Q: How does a nanobody grip a surface where basic side chains and hydrophobic ones share a helix, next to an acidic loop? The target is a DUF1652 domain-containing protein from a Pseudomonadota bacterium.

Target sequence: MSQDAHVVRKEMGYTHKEFIRLLPRAVDGADMAVTGNRFEVADGERSLCIELGEEGERRIASFRLPMTPVSLTFTGYDKAGIEAVLDRFWRTYQKGGG

Starting nanobody: QVQLVESGGGLVQAGGSLRLSCAASGSVFDFFGMGWYRQAPGKQREVVATSFGTLGTKYADSVKGRFTISRDNDKNTVDLQMNNLKPEDTADYYCRALSVDDSGGVGDYWGQGTQVTVSS

Backbone model:
């Protein structure tokens, strides 16, 4: 049987460079295997793959804001494990307060 | 175009100290991460210590309190001070550096390694 994967996708208001520079905090300093725009974190038999889509822009009134599609693929995680990782991830990329 | 050169390895008695140094040369000097990895005979490579600048520093549990990583941004170097060395610290030690350019391109660089042997 193949391993089941859970995919979370989100458009994030960051350039690739901004996203990547903060990524170490998002993964709590975990070792990362890097291939192009793909970052892999192994955790025993579990793995997390972070993939960046093409960097773009979003317009709000007269402002242009960066937008990057981000895919998180969890392999071997249960629901609680996914929620724990996502909690750290979104706290890391939260711009300002509320 | 980026070269990492490790130095400072050698033979030391248990309980002793060594300082490893890694100097980066080439056209890229703005690394968002630099660190030390090691590989003991018959084992997989493991992370020892990493520095992500203001985002913090991380150590393997086996070296906390004994090893200290430090960076010199002016010289583009990363050092590993290893105190109270134990035979299980015997390994090849490798420097790694990560860069990201304005287009989001990631550079992932490794040194050739320096041997540390801790005799009992």
């Amino acid at each position: 049987m193949s391993q089941d994967a859970h995919v979370v996708r989100k458009e994030m208001g960051y350039t690739h460079k901004e996203f990547i520079r903060l990524l170490p905090r998002a993964v709590d300093g975990a070792d990362m295997a890097v291939t192009g725009n793909r970052f892999e974190v192994a955790d025993g038999e579990r793995s997390l793959c972070i993939e960046l889509g093409e960097e773009g822009e979003r317009r709000i009134a007269s402002f242009r804001l960066p937008m990057t599609p981000v895919s998180l693929t969890f392999t071997g995680y249960d629901k609680a494990g996914i929620e724990a990782v996502l909690d750290r991830f979104w706290r890391t990329y939260q711009k300002g307060g509320g | 175009q980026v070269q990492l050169v490790e130095s400072g390895g050698g033979l030391v008695q248990a309980g002793g100290s060594l300082r490893l140094s890694c100097a980066a040369s080439g056209s890229v000097f703005d690394f968002f991460g630099m660190g030390w990895y090691r590989q003991a005979p018959g084992k997989q490579r493991e992370v020892v210590a990493t520095s992500f600048g203001t985002l913090g520093t991380k150590y393997a549990d086996s070296v906390k309190g004994r090893f200290t990583i430090s960076r010199d941004n002016d010289k583009n170097t990363v050092d590993l001070q290893m105190n109270n060395l134990k035979p299980e610290d015997t390994a090849d030690y490798y420097c790694r550096a990560l860069s990201v350019d304005d287009s989001g391109g990631v550079g992932d660089y490794w040194g050739q390694g320096t041997q540390v042997t801790v005799s009992s």

A: It has to cover the nonpolar atoms without leaving charged groups stranded away from water. All structures here are modeled, so every effect on binding is a prediction. Numbering runs sequentially along each chain, with no antibody scheme. Each round is compared with the reference, the best design up to that point.

Q: The binder's Gly104, in CDR3, only grazes the target's His16, Lys17, Ile20 and Asn37. Tell me whether Gly104Tyr affects binding.

A: It doesn't appear to in the prediction, so the starting design remains the reference. The tyrosine finds no lasting partner. Binder Lys58 gains packing on target Asp28, while binder Leu55 and Asp102 lose their contacts with target Leu22 and Lys17.

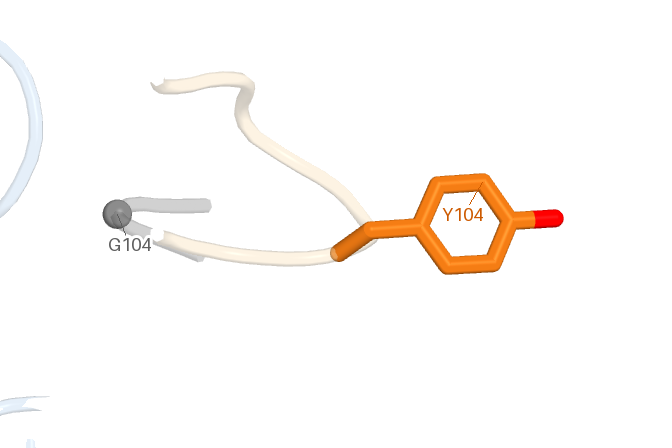
Gly104Tyr, with no target residue near enough to draw; close-ups show the old side chain in gray, the new in orange and target residues in blue. Only one of the repeated predictions is pictured each time, with dashes for its possible hydrogen bonds; the description keeps to bonds found in a majority of the models.

Q: Binder Arg96 forms a salt bridge with target Asp31 and a hydrogen bond to the target's Met32 backbone. Binder Val106 rests on target Ile20, Val34 and Phe39. Should I expect Arg96Tyr, Gly104Asp and Val106Ile together to leave binding intact, or change it?

A: Change it, much for the worse, and no reliable complex is predicted. Losing the salt bridge is a plausible cause, but the three substitutions cannot be separated.

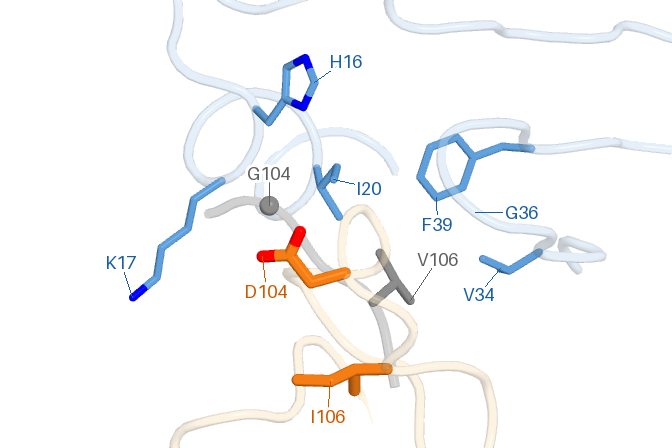
Val106Ile and Gly104Asp near target His16, Lys17, Ile20, Val34 and Phe39.

Q: Val100, in the binder's CDR3, lies against the target's helical Lys17, Ile20 and Arg21. Would the Val100Asp variant bind less well than the reference?

A: Yes, far less well by prediction, with no dependable pose. An acid might seem suited to lysine and arginine, but the valine probably covers their hydrocarbon stems along with Ile20, where a carboxylate would be costly to bury.

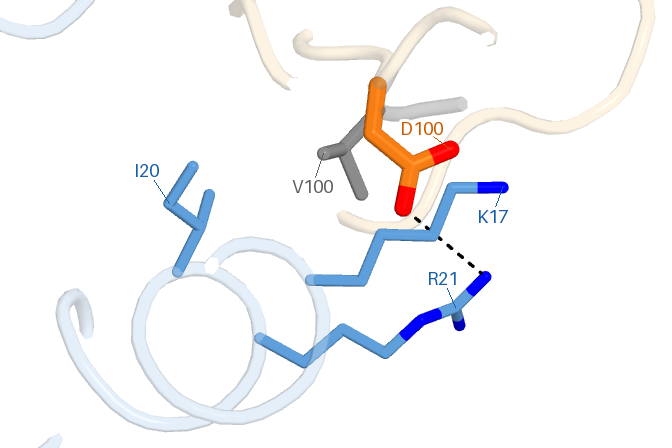
Val100Asp with target Lys17, Ile20 and Arg21.

Q: Next door, binder Asp101 just brushes target Lys17. Is the binder improved by Asp101Tyr?

A: It appears not; predicted binding is about the same, and the reference stays. Tyrosine brushes Lys17 just as lightly, suggesting a peripheral position. Binder Phe52 picks up target Met32, and binder Leu55 lets go of target Leu22.

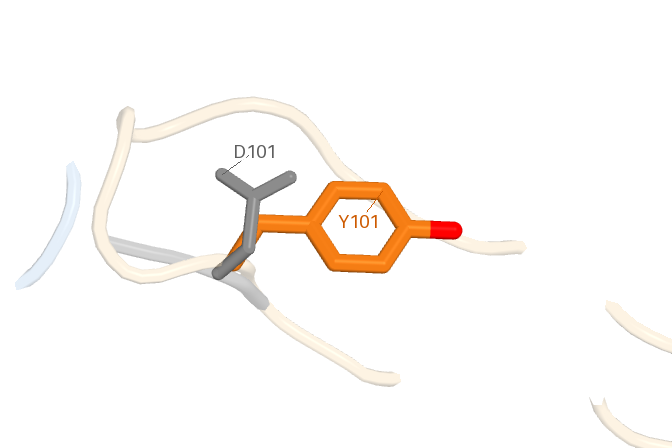
Asp101Tyr, with no target residue close enough to be drawn.

Q: In the binder's CDR2, Leu55 touches target Leu22. Lys58 pairs with target Asp28, hydrogen-bonds to its backbone and leans on target Gly29. Tell me whether Leu55Trp and Lys58Arg, combined with Val100Glu at the helix, affect binding.

A: They seem to: predicted binding weakens greatly, and the pose becomes uncertain. Another acid at position 100 is suspect after Val100Asp, though either CDR2 substitution could contribute.

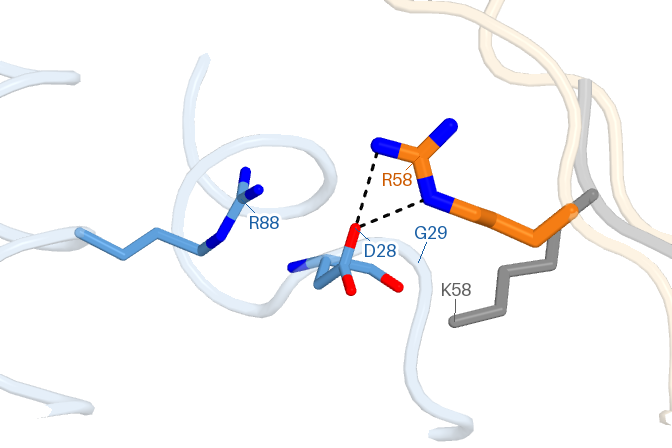
Lys58Arg with target Asp28, Gly29 and Arg88.

Q: Phe32, in the binder's CDR1, sits on target Ile20, Arg21 and Pro24. Should I expect Phe32Gln to preserve binding, or change it?

A: Expect a large change for the worse, with no trustworthy placement of the binder. The ring offers a broad nonpolar face to this part of the helix, which a flexible, polar glutamine probably cannot replace.

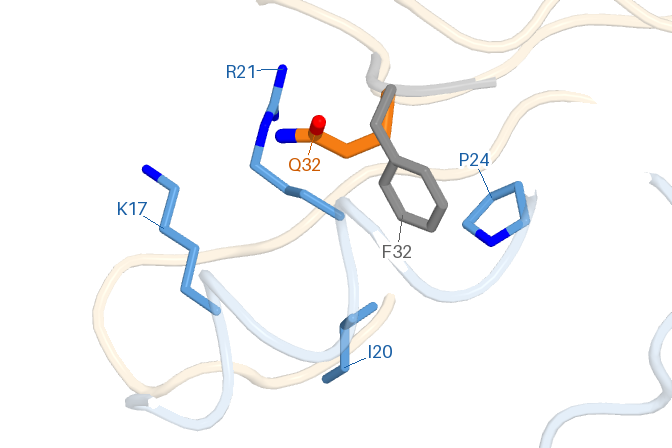
Phe32Gln with target Lys17, Ile20, Arg21 and Pro24.

Q: Return to binder Lys58 and its contacts with target Asp28 and Gly29. Would Lys58Tyr bind less well than the reference?

A: No, about as well in the model, and it is not kept. Tyrosine still lies on Gly29 but gives up both the salt bridge and the hydrogen bond to Asp28. That ion pair seems dispensable, perhaps because water competes for it or the ring's packing compensates.

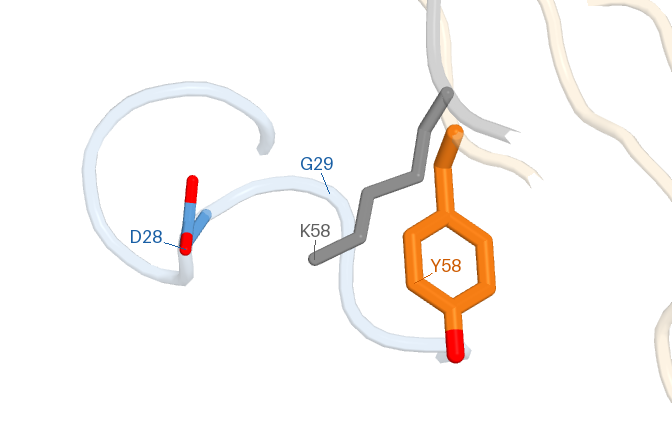
Lys58Tyr with target Asp28 and Gly29.

Q: Thr50, in the binder's CDR2, makes only glancing contact with target Gly29. Is the binder improved by Thr50Tyr?

A: It appears not; predicted binding is far worse and no convincing complex forms. A light contact need not mean spare room, and the ring may crowd the target's loop or the binder's own side chains.

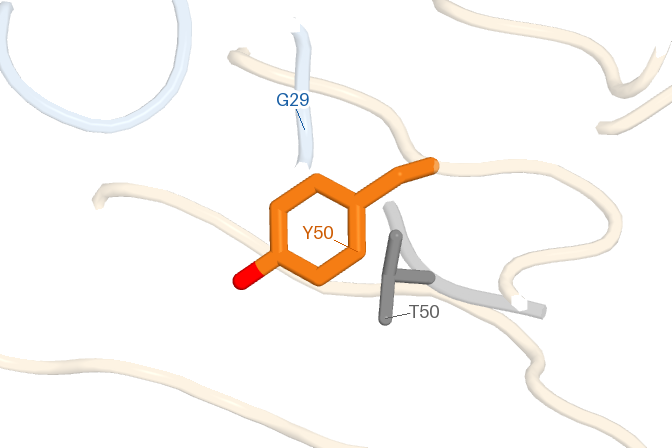
Thr50Tyr with target Gly29.

Q: The binder's Val28, in CDR1, has no persistent contact with the target. Tell me whether Val28Thr affects binding.

A: It seems to: predicted binding improves greatly, and this variant becomes the reference. Threonine makes no persistent contact either, so the contacts don't explain the gain. An effect on the shape of CDR1 is one possibility.

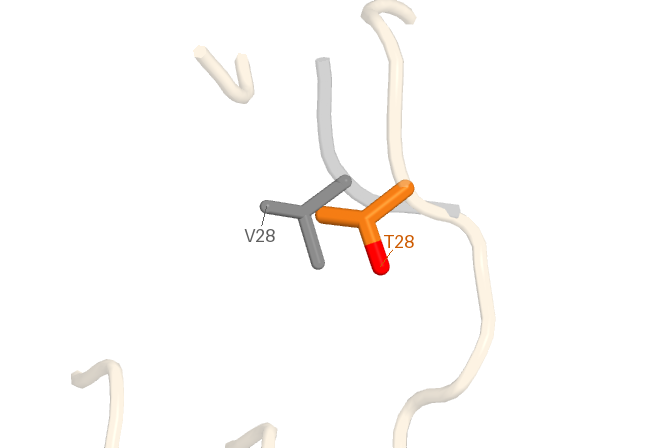
Val28Thr, with no target residue within drawing range.

Q: Binder Asp108, in CDR3, skims target Val34. Should I expect Asp108Trp to leave binding intact, or change it?

A: Change it, sharply for the worse according to the model, which finds no secure pose. The indole may be too large for this spot, or the aspartate may help hold CDR3 in shape.

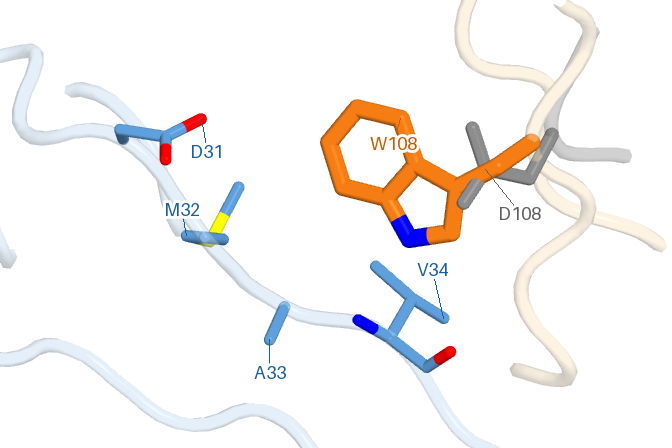
Asp108Trp with target Asp31, Met32, Ala33 and Val34.

Q: Take binder Val100 again, against target Lys17, Ile20 and Arg21. Would Val100Arg bind less well than the reference?

A: Yes, it is predicted to bind far less well and has no reliable pose. Arginine brings bulk and positive charge to an already basic patch. Since aspartate also fares badly, the position probably needs compact nonpolar packing more than either charge.

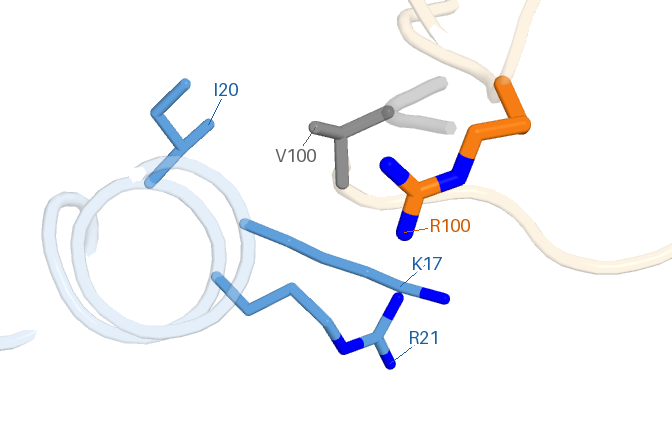
Val100Arg with target Lys17, Ile20 and Arg21.

Q: Binder Gly104 is still in place, lightly touching the target around His16, Lys17 and Ile20. Is the binder improved by Gly104Ile?

A: It appears not; computed binding drops steeply and the placement is uncertain. Size alone is an unlikely reason, because tyrosine is tolerated, albeit in the starting design. Isoleucine branches right beside the backbone, which may hinder the turn this loop makes.

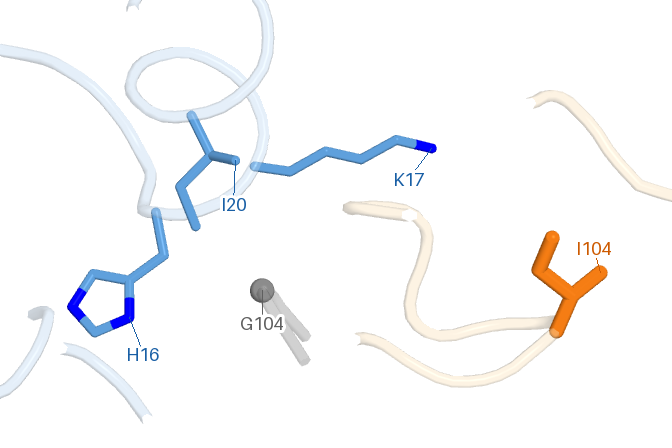
Gly104Ile with target His16, Lys17 and Ile20.

Q: Binder Arg96 holds target Asp31 and the Met32 backbone. Tell me whether Arg96His, alone, affects binding.

A: It seems to: predicted binding weakens greatly, leaving no credible pose. Histidine is shorter and mostly neutral, so it probably cannot reproduce those interactions. This supports, without proving, a role for Arg96Tyr in the earlier triple substitution's loss.

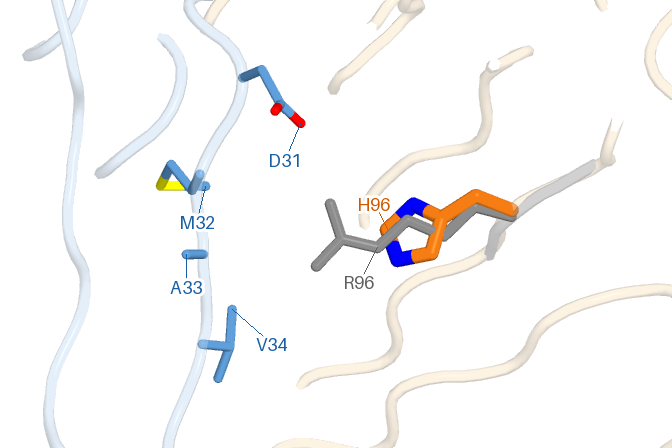
Arg96His with target Asp31, Met32, Ala33 and Val34.

Q: Phe29, in the binder's CDR1, has no regular partner on the target. Should I expect Phe29Ser to leave binding intact, or change it?

A: Change it, for the better in the prediction, and it joins Thr28 in the new reference. Serine has no regular partner either. However, binder Asp30 gains a salt bridge with target Lys17, binder Leu55 meets target Pro24, and binder Lys58 regains its salt bridge with target Asp28. Removing the ring may let CDR1 settle differently against the helix.

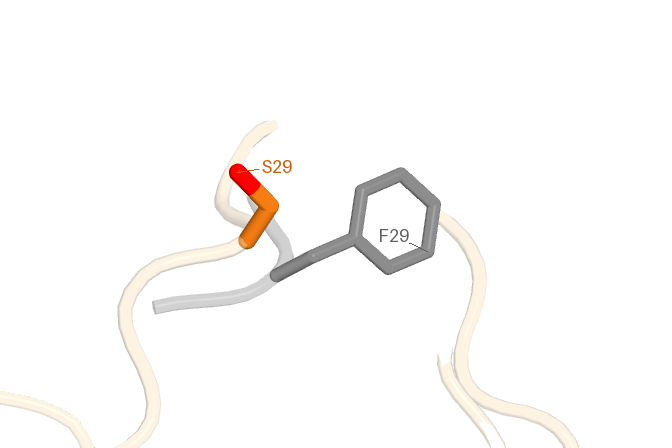
Phe29Ser, with no target residue near enough to show.

Q: Binder Val106 nestles against target Ile20, Val34 and Phe39. Would Val106Leu bind less well than the reference?

A: Yes, less well by prediction, so valine stays. Leucine touches the same residues, which suggests a matter of fit: this hydrophobic patch between helix and strands seems to suit the shorter side chain.

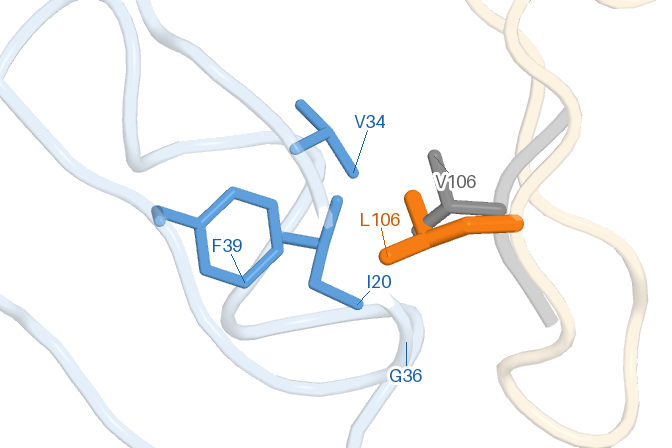
Val106Leu with target Ile20, Val34, Gly36 and Phe39.

Q: The binder's Thr28 and Gly33 in CDR1, and Gly53 in CDR2, all lack sustained target contacts. Is the binder improved by Thr28Ile, Gly33Met and Gly53Ser together?

A: It appears so; predicted binding improves, and all three enter the reference. Ile28 and Met33 make no sustained contact, but Ser53 hydrogen-bonds to target Arg21. Binder Thr54 now bonds to the Arg21 backbone, packs against target Leu22 and uses its own backbone to bond with target Arg25. Binder Asp30, Val47 and Leu55 lose contacts with target Lys17, Asp31 and Pro24, respectively. The new CDR2 network is a plausible reason for the gain, but no single substitution can be credited.

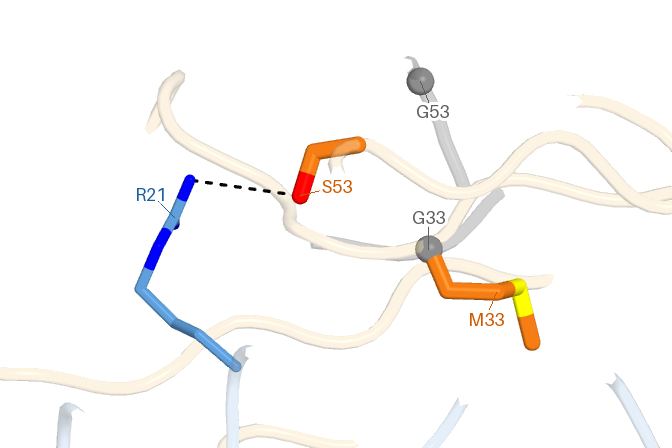
Gly53Ser and Gly33Met, with target Arg21.

Q: Binder Val106 still covers target Ile20, Val34 and Phe39. Tell me whether Val106Asn affects binding.

A: It seems to: modeled binding weakens greatly. Asparagine leaves that patch, touches target Gly36, and hydrogen-bonds to the Gly36 backbone and target Asn37. Binder Asp102 gains packing on target Lys17, but binder Leu55 and Lys58 lose interactions with target Asp28, and binder Val100 slips off target Arg21. The new hydrogen bonds apparently cannot repay the lost hydrophobic fit.

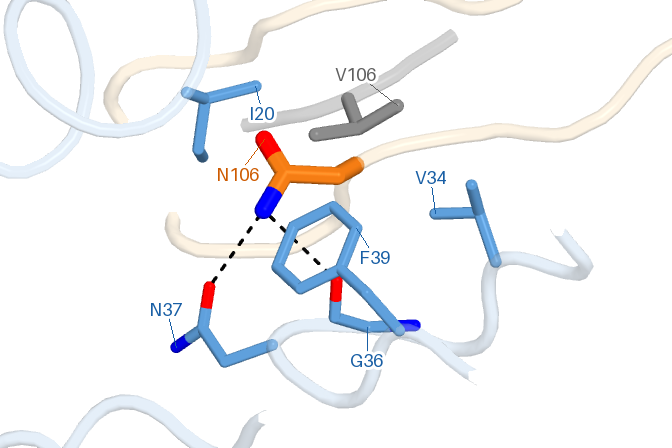
Val106Asn with target Ile20, Val34, Gly36, Asn37 and Phe39.

Q: Which design comes out best overall?

A: The one carrying Val28Ile, Phe29Ser, Gly33Met and Gly53Ser. It is predicted to bind far better than the start, with a confidently modeled interface.

Final nanobody: QVQLVESGGGLVQAGGSLRLSCAASGSISDFFMMGWYRQAPGKQREVVATSFSTLGTKYADSVKGRFTISRDNDKNTVDLQMNNLKPEDTADYYCRALSVDDSGGVGDYWGQGTQVTVSS

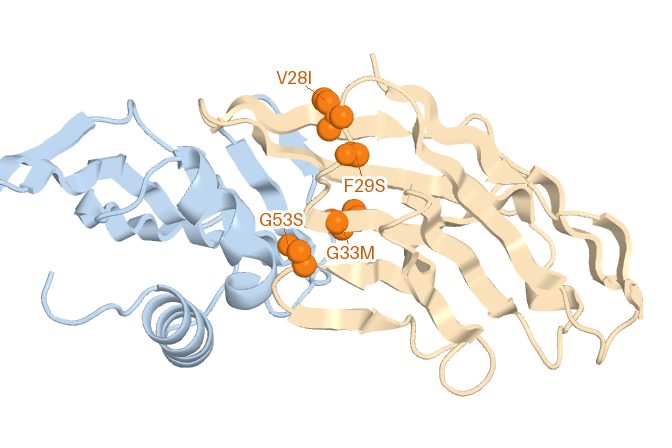
The whole final complex, with the target pale blue, the binder pale orange and side chains that differ from the start as orange spheres.

Q: What does this target want from a binder?

A: The predictions favor nonpolar cover around target Ile20: an aromatic ring at binder position 32, reaching target Arg21 and Pro24, and compact valines at 100 and 106, the latter also meeting target Val34 and Phe39. At the acidic loop they favor the long, positive binder Arg96 on target Asp31, which binder Tyr37 also hydrogen-bonds. The charge of binder Lys58 appears less important.

Around that core, the best model places binder Ser53 and Thr54 along the target's Arg21 to Arg25 stretch, and pairs binder Asp30 and Asp102 with target Arg21 and Lys17, though these contacts are not tested individually. CDR1 positions 28 and 29 can improve predicted binding without steady contacts of their own.

On the binder, the predictions argue against charge at 100, glutamine at 32, histidine at 96, a longer or polar side chain at 106, isoleucine at 104, and large rings at 50 or 108.